# Mutating a nanobody against a peptidyl-prolyl cis-trans isomerase

The target, a peptidyl-prolyl cis-trans isomerase: MTELIIEDINLGTGDEAKAGQEVTVHYTGWLLDGGQKFDSSKDRNQSFSFPLGAGHVIKGWDQGVQGMKVGGVRKLTIPANLGYGARGAGGVIPPNATLVFEVELLAVN

The starting nanobody: QLQLVESGGGLVQAGGSMRLSCAASRNIINYIVGWHRQAPGKQRELVAKIIGTSTDYADSVKGRFTISRDNTKNTVYLQMNSLKVEDTAVYYCAAFRTAGPDEYWGQGTQVTVSS

The predicted pose of the binder on its target:
Amino acid sequence: MTELIIEDINLGTGDEAKAGQEVTVHYTGWLLDGGQKFDSSKDRNQSFSFPLGAGHVIKGWDQGVQGMKVGGVRKLTIPANLGYGARGAGGVIPPNATLVFEVELLAVN
Amino acid sequence: QLQLVESGGGLVQAGGSMRLSCAASRNIINYIVGWHRQAPGKQRELVAKIIGTSTDYADSVKGRFTISRDNTKNTVYLQMNSLKVEDTAVYYCAAFRTAGPDEYWGQGTQVTVSS
């Protein structure tokens, strides 16, 4: 699979996330193959903030979070070319992995 | 950029214990941190990983190795007990932030287990 799949689980009603803004999210991430959860910000009770569209996150996030509204939840299915590619990451994300994230937009600043 | 520096390696007799440290140049609370090792002529393998309070281990070290973190010191530890000659390797600390595009590696520390 080579394209990002975006599924809105819940449409938000607040401010829309746009490139150039700082966004704050909760997330949970799994490997598509085998379904293993590798991280969740909810397990740490700590949201995550980043500048959207700035390359501070993998391409699938920079593309997939744009257009979310505060209060919304999106499921992002991210092919390897928009994730960690053939290299993977840290021995935790295998080579050529497709990732699944549920992302909840908490704030836009 | 995040910098990682391993320390604590050296020579130890089989059956002994050793603790490795991975000092980070800044806060790593949102990072997945792993200890990897590479024995001569072998591929690098993940030995243990930690994110938050969740840990996971390679089968070859379960019950003997413990990964832990001290976020106030930006440091991750690998406690190695009941060491075997086959644990001899260069041990590397690696980290990446979930959804972050980069991974970071230390330079490695040698662990040599003698019989």

The site on the target includes aromatic residues (Y27, F38, F48, W61, Y84, F101), charged residues (D39, D43, R44), and loops spanning H56 to I58 and R87 to I93. Numbering is sequential along each chain, rather than by an antibody scheme, and all mutations are in the binder. Every structure and binding effect here is computed, not measured.

## T to H at position 98

What does histidine do at this CDR3 position? It causes a large predicted loss. Threonine rests against target Y27, D39 and F101 and hydrogen bonds to D39. The mutant cannot be placed reliably, perhaps because its ring needs more room.

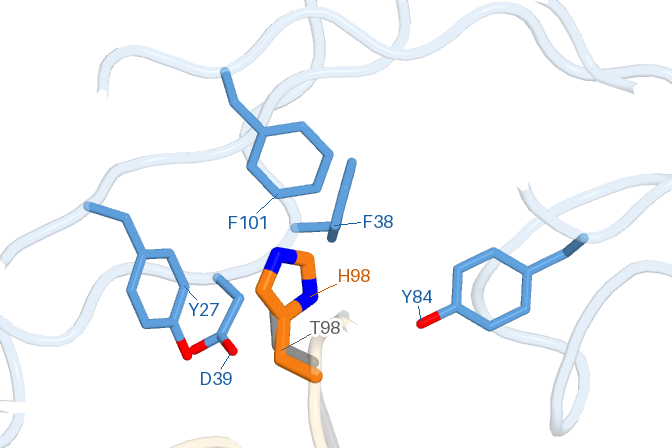
T to H at position 98, old side chain gray and new orange, with target Y27, D39 and F101 in blue. Only one of the repeated predictions is pictured each time, with dashes for its possible hydrogen bonds; the text goes by what most predictions agree on, which may be fewer bonds.

## A to G at position 99, G to L at position 100

How do these neighboring CDR3 mutations fare? Predicted affinity rises sharply, making this the running best. G99 gives up alanine's contacts with target V57 and W61, while L100 reaches target F48. Their backbone hydrogen bonds to target I58 and Y84 persist. The new hydrophobic contact may help, but neither mutation is tested alone.

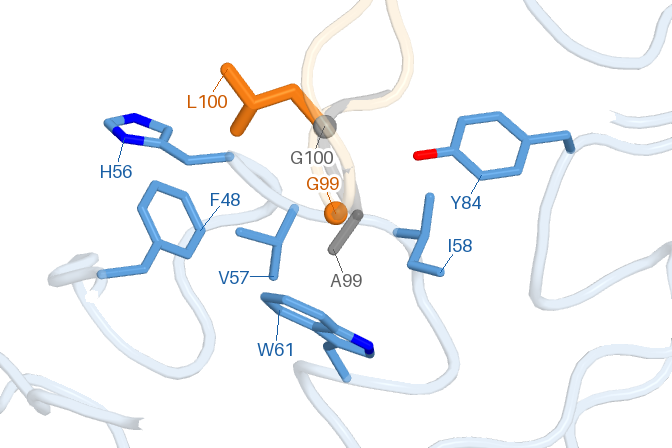
A to G at position 99 and G to L at position 100, with target F48, V57 and W61.

## G to Y at position 99

Does tyrosine suit position 99? Predicted binding is greatly reduced. Glycine's backbone hydrogen bonds to target I58 and Y84, whereas the mutant has no dependable bound structure. A bulky ring probably obstructs that close approach.

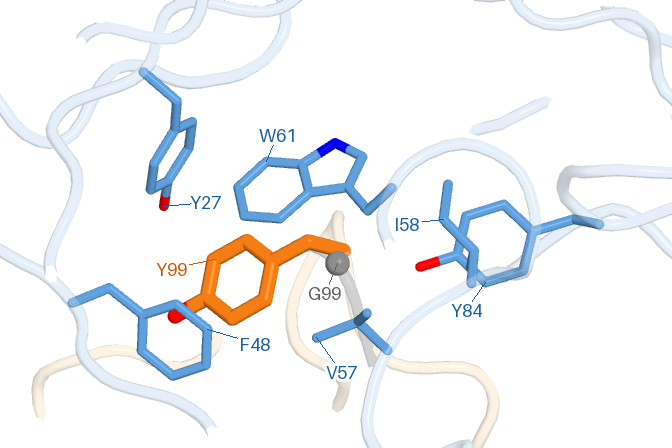
G to Y at position 99, with target I58, W61 and Y84.

## T to L at position 98

How does leucine compare with threonine? It is computed to be strongly unfavorable, and its placement is uncertain. Like histidine, leucine is larger and lacks the hydroxyl suited to target D39, so both size and hydrogen bonding may matter.

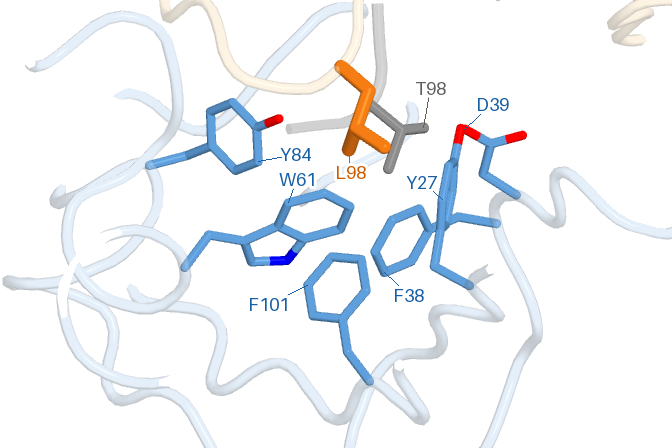
T to L at position 98, with target Y27, F38 and D39.

## G to F at position 99, E to Y at position 103

What follows from adding two rings to CDR3? The predicted effect is strongly negative, and no trustworthy pose emerges. F99 may crowd the backbone bonds to target I58 and Y84, while Y103 cannot reproduce glutamate's salt bridge to target R87. Either could be responsible.

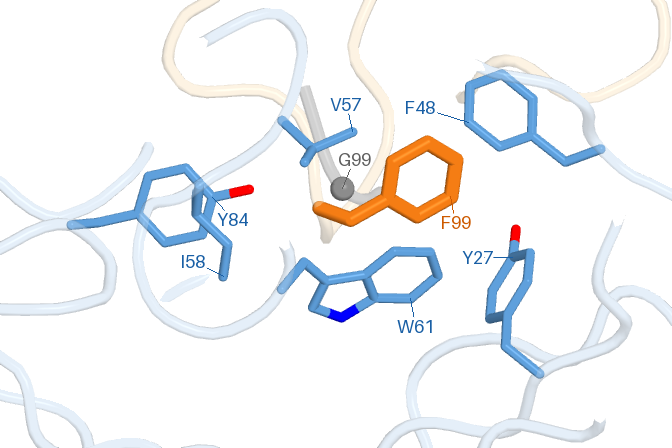
G to F at position 99, with target I58, W61 and Y84.

## N to D at position 30, S to I at position 54

What happens when CDR1 and CDR2 change together? There is a predicted gain, and both mutations carry forward. In CDR1, D30 turns a hydrogen bond with target R44 into a salt bridge. In CDR2, I54 meets target D43, where serine had no lasting contact. Charge pairing, added packing or both could explain the gain.

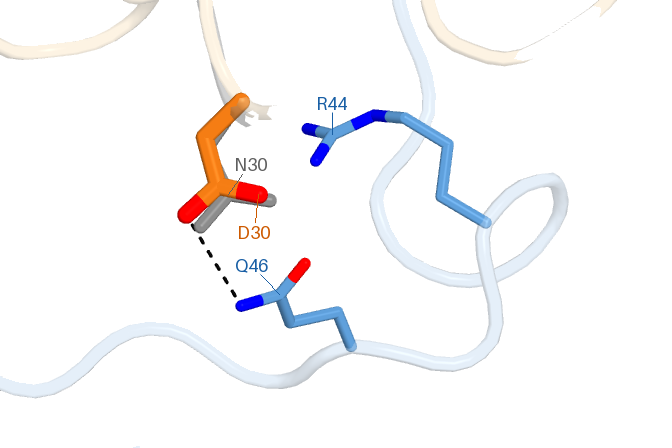
N to D at position 30, with target R44 and Q46.

## I to V at position 54, T to P at position 98

How do valine and proline perform? Predicted affinity falls steeply. The shorter V54 no longer reaches target D43. P98 still touches target F38 and D39 but loses Y27, F101 and the D39 hydrogen bond. This fits a need for threonine's hydroxyl, although the two effects are not separated.

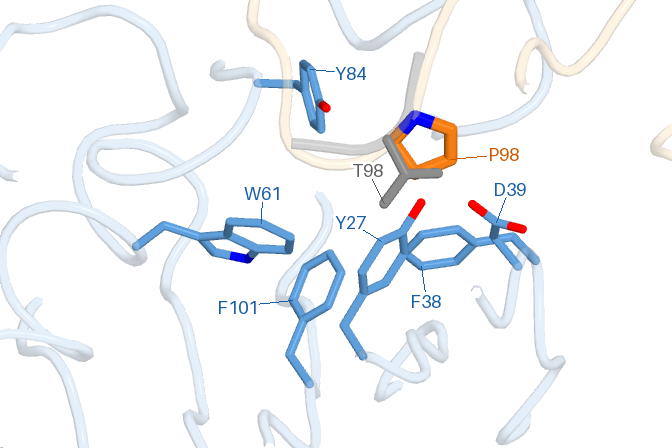
T to P at position 98, with target Y27, F38, D39 and F101.

## D to Y at position 30, E to F at position 103

What comes of exchanging two acids for aromatics? The result is a large predicted loss. Y30 hydrogen bonds to target R44 and Q46, and F103 lies against target A89 and G90. These contacts apparently cannot offset losing the salt bridges to target R44 and R87 and some of binder F96's packing.

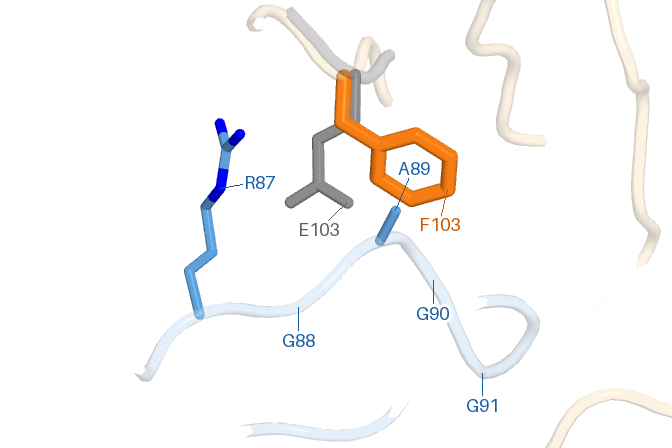
E to F at position 103, with target R87, A89 and G90.

## R to Y at position 97

Is tyrosine or arginine preferred here in CDR3? Predicted binding is reduced with tyrosine. It keeps the contact with target F48 and removes a positive charge near target R44, but loses arginine's hydrogen bond to target Y27. That bond may outweigh the repulsion.

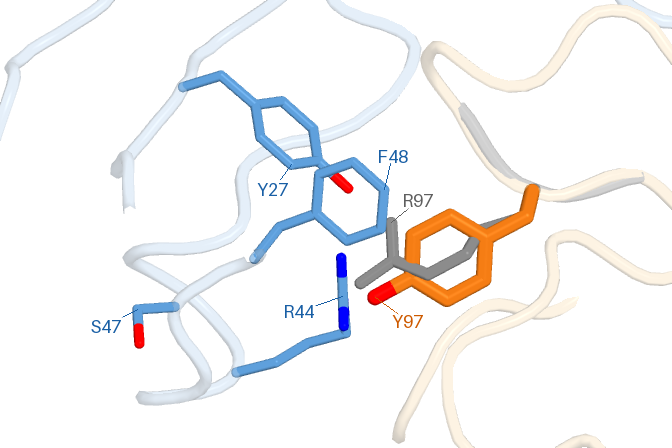
R to Y at position 97, with target Y27, R44 and F48.

## I to Q at position 51

What does a polar side chain do at this CDR2 position? It is computed to be highly unfavorable. Isoleucine's packing against target D39 and R44 gives way to hydrogen bonds with D39 and the F38 backbone, and binder D30 loses its salt bridge. The new bonds may not repay the cost of burying an amide and disturbing nearby contacts.

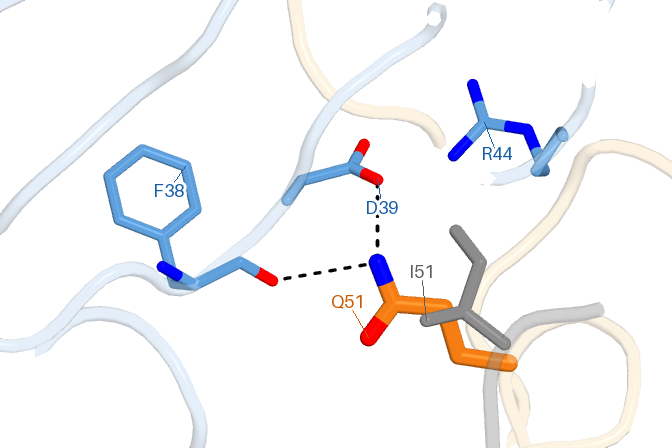
I to Q at position 51, with target F38, D39 and R44.

## D to Y at position 30, R to Y at position 97

How do these tyrosines behave together? Predicted affinity falls far below that of the running best. Y30 contacts target R44 and Q46 without a salt bridge, and Y97 again lacks the bond to target Y27. Since Y97 alone costs less, Y30 probably adds to the loss.

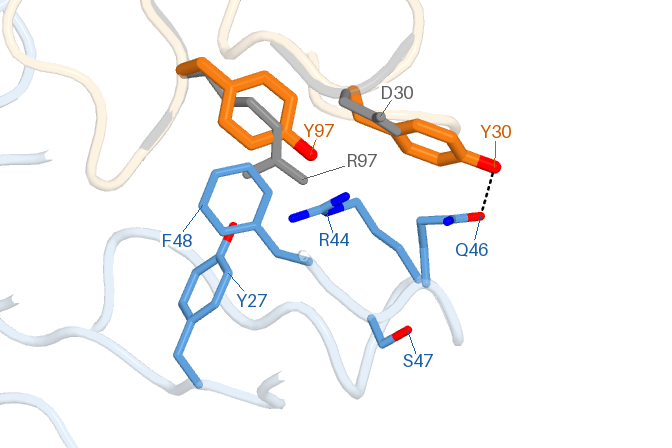
R to Y at position 97 and D to Y at position 30, with target Y27, R44, Q46 and F48.

## R to Y at position 97, P to S at position 101

What if serine accompanies Y97 instead? The predicted loss is large. In CDR3, P101 touches target V57, and its backbone hydrogen bonds to target R87. Serine may loosen a loop that proline stiffens, but the mutant's structure is too uncertain to tell.

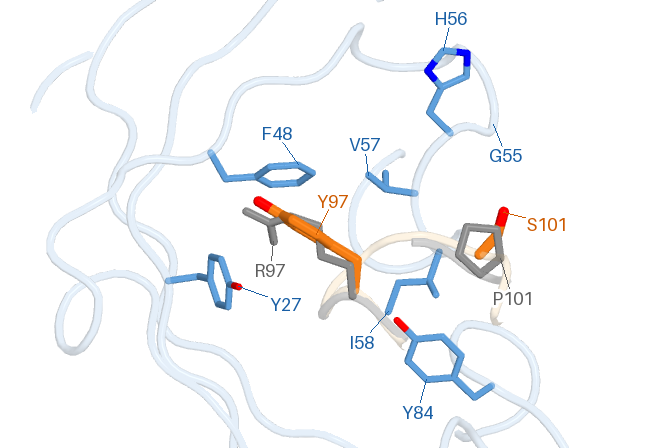
P to S at position 101 and R to Y at position 97, with target Y27, F48 and V57.

## E to D at position 103

Does shortening this acid matter? Predicted binding is improved, giving a new running best. Aspartate retains the salt bridge to target R87 and the hydrogen bond to the G90 backbone. Its packing shifts from R87 to A89 and G90, and binder W105 now meets target G91. The shorter side chain seems to let this loop sit closer.

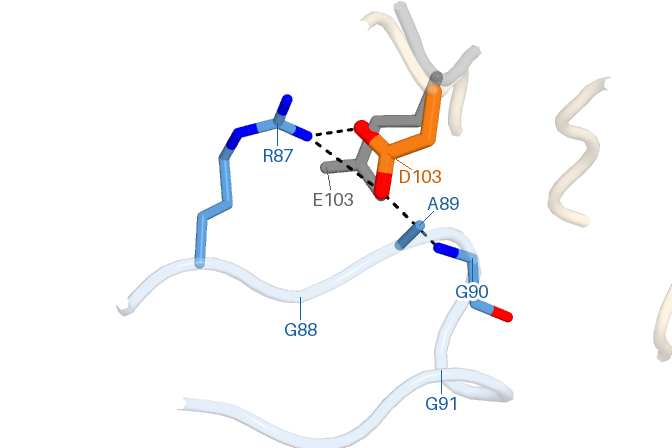
E to D at position 103, with target R87, A89, G90 and G91.

## I to M at position 54, F to Y at position 96

What do two longer side chains bring? Their predicted effect is strongly negative. M54 reaches target R44 as well as D43. In CDR3, Y96 keeps target A89, V92 and I93 but loses Y84 and G90, and binder R97 loses its bond to target Y27. The added hydroxyl may suit this largely nonpolar patch poorly, though methionine could also contribute.

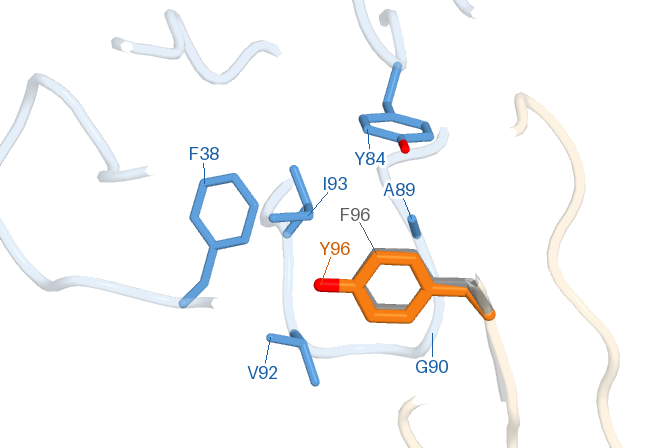
F to Y at position 96, with target Y84, G90, V92 and I93.

## R to N at position 97, L to F at position 100

How does this CDR3 pair compare? Predicted affinity falls sharply. N97 only grazes target Y84, giving up arginine's contacts with Y27 and F48. F100 touches target F48 and keeps its backbone bond to Y84. Losing arginine is a plausible cause, but it is not isolated here.

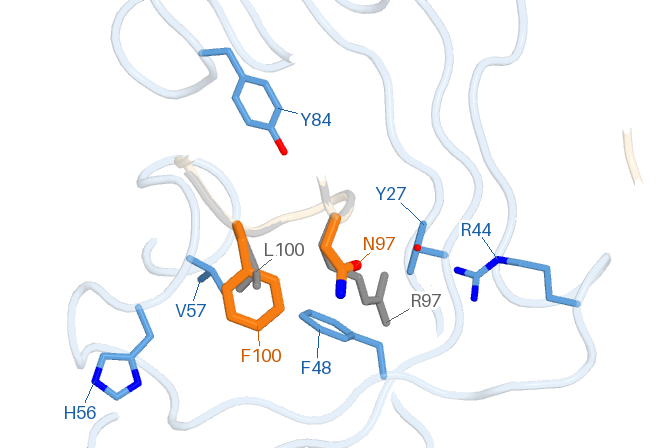
L to F at position 100 and R to N at position 97, with target Y27, F48 and Y84.

## I to V at position 51, D to N at position 102

What do these conservative mutations do? Predicted binding is essentially unchanged, so neither is kept. V51 preserves isoleucine's contact with target R44, suggesting that a smaller hydrophobe can serve. In CDR3, D102 has no consistent partner, and N102 merely brushes target R87.

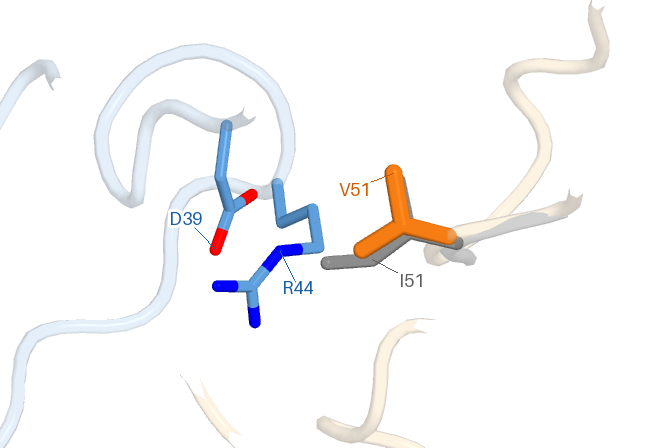
I to V at position 51, with target D39 and R44.

## D to N at position 30, G to A at position 99

What happens when two starting residues return? The predicted effect is about neutral, and the running best stands. N30 trades the salt bridge with target R44 for a hydrogen bond, while A99 regains target V57 and W61. This hints that I54 and L100 drove the earlier paired gains, although the two reversions could also cancel each other.

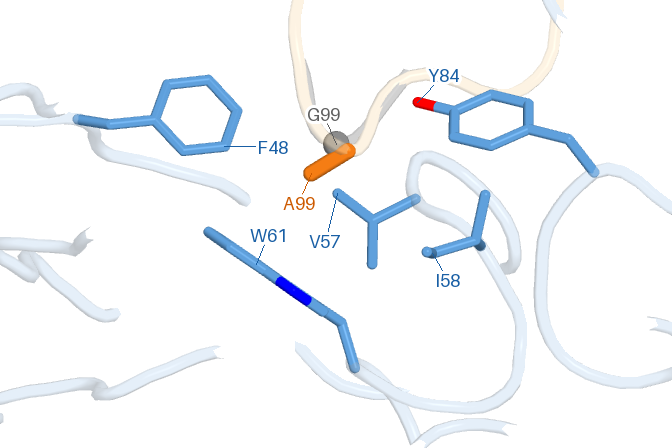
G to A at position 99, with target V57, I58 and W61.

## What this target wants from a binder

The best design overall shows a large predicted gain over the start. It carries N to D at position 30, S to I at position 54, A to G at position 99, G to L at position 100 and E to D at position 103.

Its sequence: QLQLVESGGGLVQAGGSMRLSCAASRNIIDYIVGWHRQAPGKQRELVAKIIGTITDYADSVKGRFTISRDNTKNTVYLQMNSLKVEDTAVYYCAAFRTGLPDDYWGQGTQVTVSS

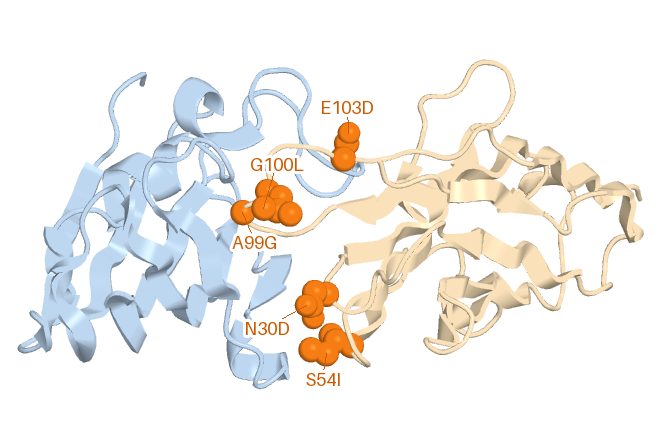
The final complex, with the target pale blue, the binder pale orange and side chains that differ from the start as orange spheres.

The predictions favor an interface carried by CDR3. They prefer F96 against the target's nonpolar loop residues, R97 reaching target Y27 and F48, and T98 bonded to target D39. Glycine or alanine at position 99 allows backbone bonds to target I58 and Y84, with L100 and P101 continuing the loop. Position 103 favors an acid, preferably aspartate, facing target R87. Outside CDR3, the favored designs have aspartate or asparagine at 30, a branched hydrophobe at 51 and isoleucine at 54.

The predictions argue against replacing T98 or R97, placing rings at 99, or putting glutamine at 51. Aromatics at 30 and 103 and tyrosine at 96 also look unfavorable, though that evidence comes only from paired mutations.